Substitutions in a nanobody designed against ribonuclease T1

The target was ribonuclease T1 from Aspergillus, an enzyme that cleaves RNA after guanosine.

Target sequence: MLYSKLILLTPLLAHLTLASPNTCAYTCGTSCYTVSAISAAQSEGWKLWEEWRTVGKDKYPHTYHDYEGFDFPVEGPYLEFPILRNGEVFTGGEPGADRVIFNRRDEFAGVITHTGAEGDDFVGCDQY

Starting nanobody sequence: QVQLQESGGGLVQAGGSLRLSCAASGYTGIIYKMGWYRQAPGKEREFVAAILIDGSPTYADSVKGRFTISRDNAKNTVYLQMNSLKPEDTAVYYCAAEPDDDSDEIYWGQGTQVTVSS

Backbone model:
Amino acid sequence: MLYSKLILLTPLLAHLTLASPNTCAYTCGTSCYTVSAISAAQSEGWKLWEEWRTVGKDKYPHTYHDYEGFDFPVEGPYLEFPILRNGEVFTGGEPGADRVIFNRRDEFAGVITHTGAEGDDFVGCDQY
Amino acid sequence: QVQLQESGGGLVQAGGSLRLSCAASGYTGIIYKMGWYRQAPGKEREFVAAILIDGSPTYADSVKGRFTISRDNAKNTVYLQMNSLKPEDTAVYYCAAEPDDDSDEIYWGQGTQVTVSS
Repeated sequence: MLYSKLILLTPLLAHLTLASPNTCAYTCGTSCYTVSAISAAQSEGWKLWEEWRTVGKDKYPHTYHDYEGFDFPVEGPYLEFPILRNGEVFTGGEPGADRVIFNRRDEFAGVITHTGAEGDDFVGCDQY
Repeated sequence: QVQLQESGGGLVQAGGSLRLSCAASGYTGIIYKMGWYRQAPGKEREFVAAILIDGSPTYADSVKGRFTISRDNAKNTVYLQMNSLKPEDTAVYYCAAEPDDDSDEIYWGQGTQVTVSS
């Protein structure tokens, strides 16, 4: 009698309803950033730059000089703007460790972070 | 150092038009972004319009549809066509310019008065 084998298959079907893929475009340490999150941060930074406006103590957006020499897919000059791990768009306050980088043509360059770097230096976030 | 000279301000009746000009001199490189701010008596400076070297404009909501910004890249000159002027447009209009370099430097003109009477 195969009574116990039929019962054991039921829990396996319940797990199929949980699968929803996470789509990180970049990961900075343990923080996942989707395309939507990156686009929202860049769009706010671009809007502020167009109007000669800044937010936060360190006046974002501002020029990113690329002293680290990243191999960005677009040419500079670059701007940096905070991207927040809590999912909100930066409007002032604490900028956190992570930055979206774009140029003065609103072309996306990359995501970089202070996490894992020395002092005020940056390292690249992992692209997926 | 970029030097900016505004012209074209004056007194105009409500509903009228003025055209402001701002010429940049003392700079031989590219001026990436040029534009206008204004300041009414007792108020903070407010953004009016800006234009990038490729001709892409940005306007404050209060002037959209009435004001048109343009530039002549060969002359490093920006223009502001102001139509359907209202008394609340009365202000000193300041030209601004940002060179295309690694600095965040913004250069400002001395301003030109625009007065709109009812």

The target site comprised helical residues W46, W49, E50 and E51, strand residues Y78 and L79, and loop residues W52, R53, H62, T63, P77, R104 and R105. Numbering ran sequentially along each chain, without an antibody numbering scheme. Each trial made substitutions in the best binder so far, termed the template, and was compared with it. All structures and binding outcomes were computed rather than measured.

Trial 1 introduced D100Y and S103T in CDR3. D100 had formed a salt bridge with target R104, while S103 had no lasting contact. The pair made the nanobody bind better in the prediction and was carried forward. Y100 hydrogen-bonded to the backbone of target G76 and lay against P77, and T103 stayed uninvolved. A ring against proline may have outweighed the lost salt bridge, although neither substitution was tested alone.

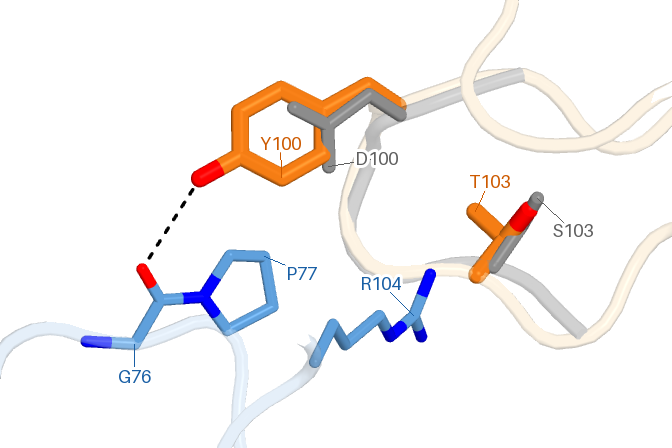
D100Y and S103T near target G76, P77 and R104, with old side chains in gray, new ones in orange and target residues in blue. Only one of the repeated predictions is pictured each time, with dashes for its possible hydrogen bonds; only those that persist from model to model count as bonds in the text.

Trial 2 combined Y32Q and K33Y in CDR1. Y32 had contacted target W49 and R104, while K33 had touched W49 and W52 and hydrogen-bonded to the W49 backbone. The substitutions left a far weaker predicted binder and were discarded. No reliable pose emerged, so the individual effects of losing a ring and replacing the lysine were unclear.

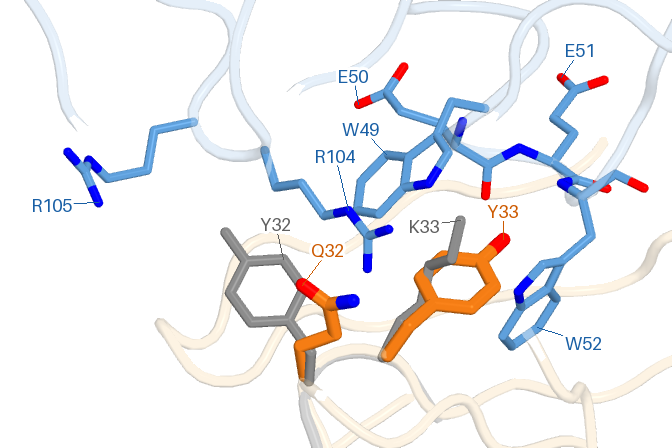
Y32Q and K33Y, laid onto the template pose, near target W49, W52 and R104.

Trial 3 tested E98T in CDR3. The glutamate had contacted target W49 and W52, with a hydrogen bond to W52 and a salt bridge to R104. The variant was predicted to bind more readily and became the template. T98 retained only the hydrogen bond, and binder Y100 lost its bond to G76, but binder K33 and F47 gained contacts with target E50 and W52, respectively. The shorter side chain may have let the surrounding residues settle closer.

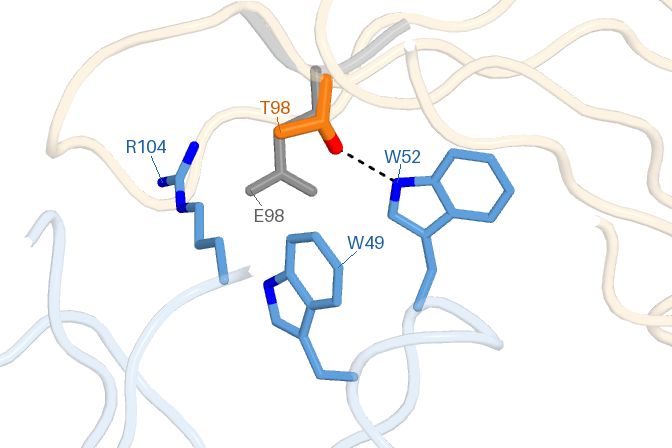
E98T beside target W49, W52 and R104.

Trial 4 paired K33W with T58K in CDR2. Both original residues had touched target E50, T58 through a hydrogen bond, and K33 had also engaged W49 and W52. Binding was expected to fall sharply relative to the template, which was retained. The complex could not be modelled with confidence. A bulky indole may have crowded the target tryptophans, but the lysine could also have contributed.

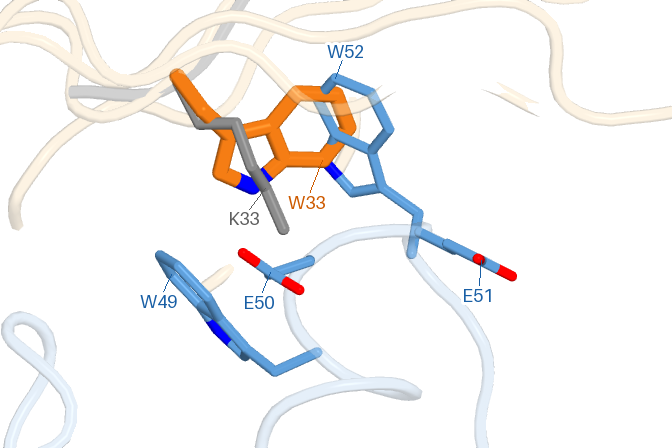
K33W, laid onto the template pose, near target W49, E50, E51 and W52.

Trial 5 tested K33M alone, replacing the lysine that bonded to the target W49 backbone and touched W49, E50 and W52. It made predicted binding worse and was not kept. M33 contacted only W52, while binder L52 lost W49 and T58 lost its bond to E50. Methionine has a similar reach but no charged amine, suggesting that the amine helped organize this patch.

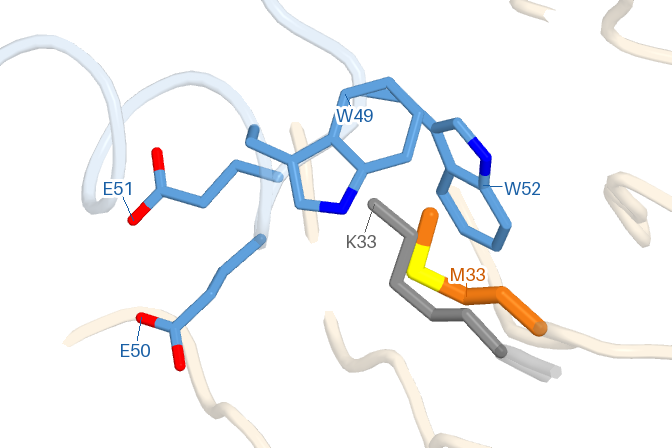
K33M near target W49, E50, E51 and W52.

Trial 6 introduced Y100F and I106R in CDR3, where the original residues had rested on target P77 and W52, respectively. The result was a much weaker binder in the model, and the template stood. F100 stayed on P77, and R106 touched W52 and bonded to its backbone, but binder F47 lost W52 and T58 lost E50. A long, charged side chain may have disturbed the packing around W52, although its effect was not isolated.

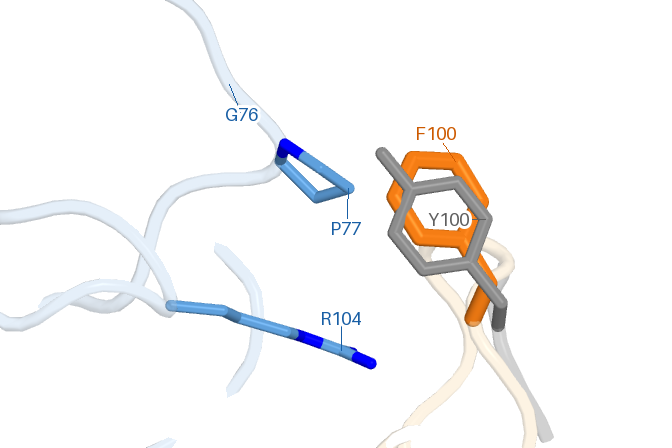
Y100F near target G76, P77 and R104.

Trial 7 changed the isoleucine against target W52 alone, as I106Y. This variant was predicted to bind less readily and was dropped. Y106 still met W52, but binder D102 moved from target H65 to P77. The larger ring may have displaced CDR3.

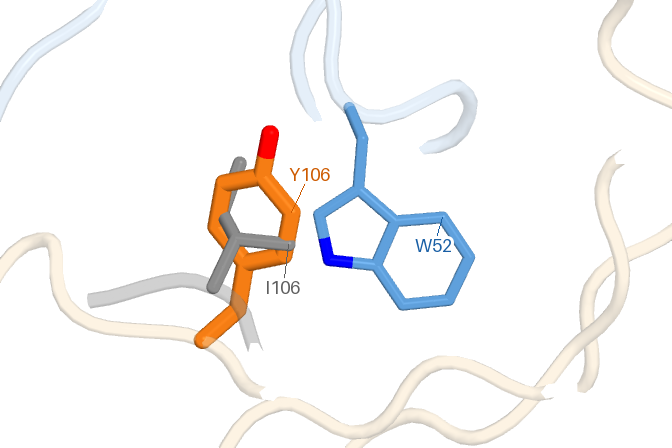
I106Y beside target W52.

Trial 8 combined Y32F and I106V, at positions that had contacted target W49 and R104, and W52, respectively. Binding was expected to stay about level, and the template was unchanged. Both new residues kept those contacts, while binder T58 lost some contact with E50. The tyrosine hydroxyl and the extra carbon of isoleucine appeared dispensable.

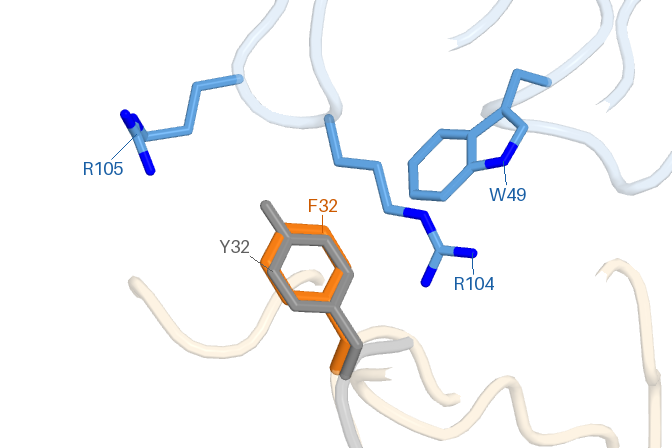
Y32F near target W49, R104 and R105.

Trial 9 tested A96F at the base of CDR3, where alanine had sat against target W52. The substitution made modelled binding far worse and was rejected. No dependable pose was obtained. The phenyl ring probably took up space needed by W52.

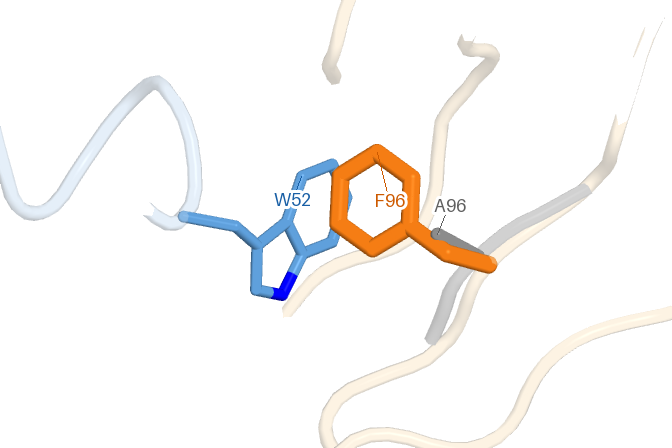
A96F, laid onto the template pose, beside target W52.

Trial 10 examined K33Y by itself, again replacing the lysine that engaged target W49, E50 and W52. It left a far weaker predicted binder and was set aside. Y33 touched W49, W52 and R104, but the bond to the W49 backbone was gone, as was the bond from binder T58 to E50. As with methionine, nonpolar contact apparently could not replace the amine. This substitution may also have sufficed for the result of trial 2.

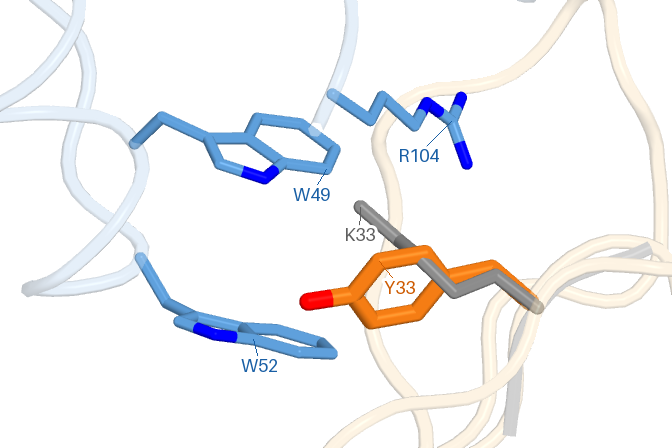
K33Y near target W49, W52 and R104, with the template laid onto the new pose.

Trial 11 paired T58S with T98Q. The threonines had hydrogen-bonded to target E50 and W52, respectively. The variant was predicted to bind much less readily and was not adopted. S58 only grazed E50, whereas Q98 kept the bond to W52 and added contact with it. Either the weakened hold on E50 or the return of a longer side chain at position 98 could have been responsible.

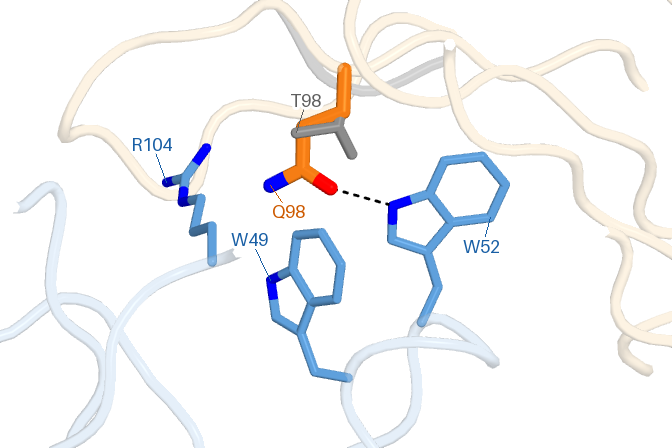
T98Q beside target W49, W52 and R104.

Trial 12 introduced Y100F and D101V in CDR3. Y100 had lain on target P77, and the D101 backbone had bonded to R104. Binding was expected to decrease, so the template remained. V101 kept the backbone bond and reached P77, but F100 had no persistent contact and binder D102 lost target H65. The loop seemed to have rearranged unfavorably, with neither substitution clearly the cause.

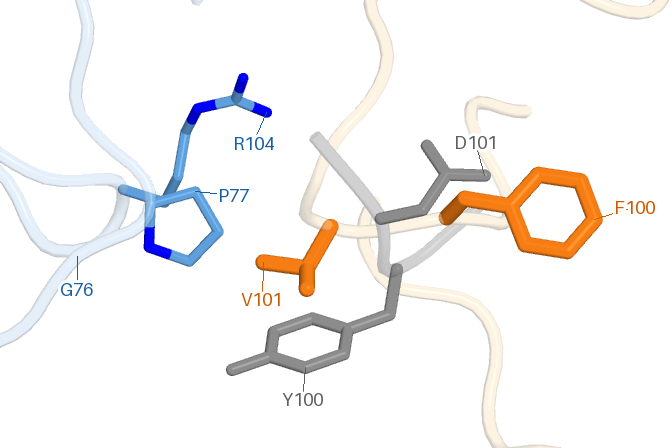
Y100F and D101V near target G76, P77 and R104.

Trial 13 combined Y32E and G35L in CDR1. Y32 had contacted target W49 and R104, and G35 had just brushed W52. The pair made predicted binding far worse and was discarded. E32 kept its contacts and gained a salt bridge to R104, and L35 lightly touched target E50, E51 and W52. However, binder K33, F47 and A50 all lost W52. The leucine may have pushed that tryptophan out of place, although removal of the ring at position 32 could also have mattered.

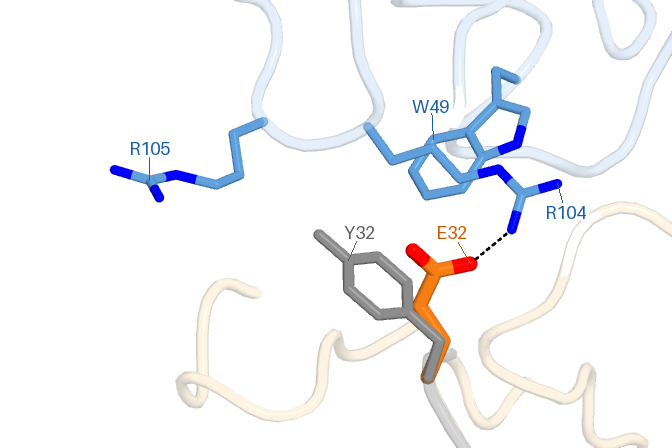
Y32E near target W49, R104 and R105.

Trial 14 paired T28S in CDR1 with T98Q. T28 had no regular target contact, and T98 had bonded to target W52. This left a much weaker computed binder, which was not kept. S28 remained uninvolved and Q98 bonded to and pressed on W52, while binder K33 lost E50 and F47 lost W52. These were contacts gained with E98T, which supported the inference that position 98 favored a short side chain.

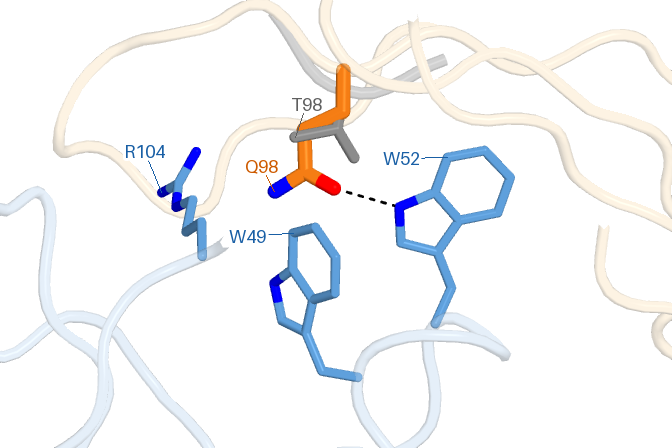
T98Q beside target W49, W52 and R104.

Trial 15 introduced D102L and T103V in CDR3. D102 had touched target H65 and formed backbone hydrogen bonds with T63 and H65, while the T103 backbone had bonded to R104. The variant was predicted to bind more readily and became the template. L102 made no sustained contact, but V103 nestled among target W49, P77, L79 and R104 and formed a backbone bond with W49. Binder Y100 now contacted and hydrogen-bonded to R104. The loop apparently shifted to place valine in a largely nonpolar patch, a move that either substitution may have enabled.

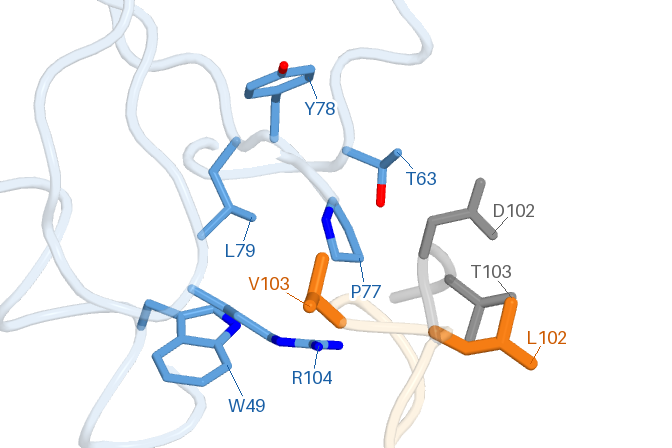
D102L and T103V near target W49, T63, P77, L79 and R104, with the previous template laid onto the new pose.

Trial 16 combined G35Y and I106T. Both original residues had bordered target W52, the glycine only marginally. Binding was expected to drop steeply, and the template was retained. The prediction gave no trustworthy pose. Added bulk at position 35, as in trial 13, or added polarity at position 106 may have disrupted the space around W52.

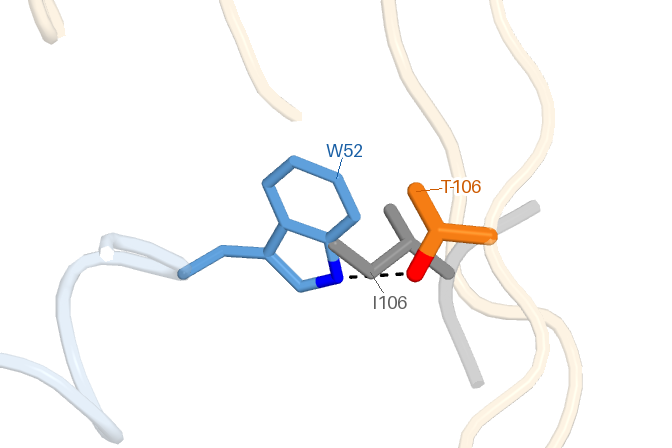
I106T beside target W52.

The best design was that of trial 15, carrying E98T, D100Y, D102L and S103V relative to the start. It had a confidently modelled interface and was predicted to bind far better than the starting nanobody.

Final sequence: QVQLQESGGGLVQAGGSLRLSCAASGYTGIIYKMGWYRQAPGKEREFVAAILIDGSPTYADSVKGRFTISRDNAKNTVYLQMNSLKPEDTAVYYCAATPYDLVDEIYWGQGTQVTVSS

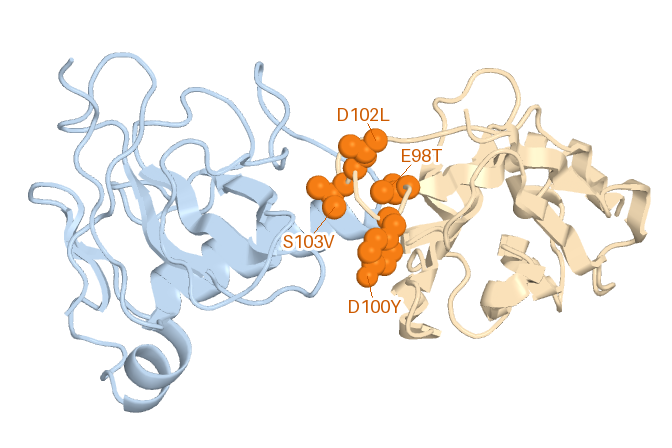
The final complex, with the target in pale blue, the binder in pale orange and the side chains that differ from the start as orange spheres.

Overall, the predictions favored a close fit around target W52, lined by binder Y37, F47, A50, A96 and I106. This suited small residues at positions 35 and 96, a short hydrogen-bonding threonine at 98, and isoleucine or valine at 106. Target W49 and E50 were best served by lysine at binder position 33, an aromatic ring at 32 and threonine at 58. In CDR3, the favored arrangement placed V103 against target W49, P77 and L79, Y100 and D101 against R104, and D104 against H62 and T63. The predictions argued against replacing K33, lengthening residue 98 or adding bulk around W52, and a salt bridge to R104 was not in itself a sign of a better design.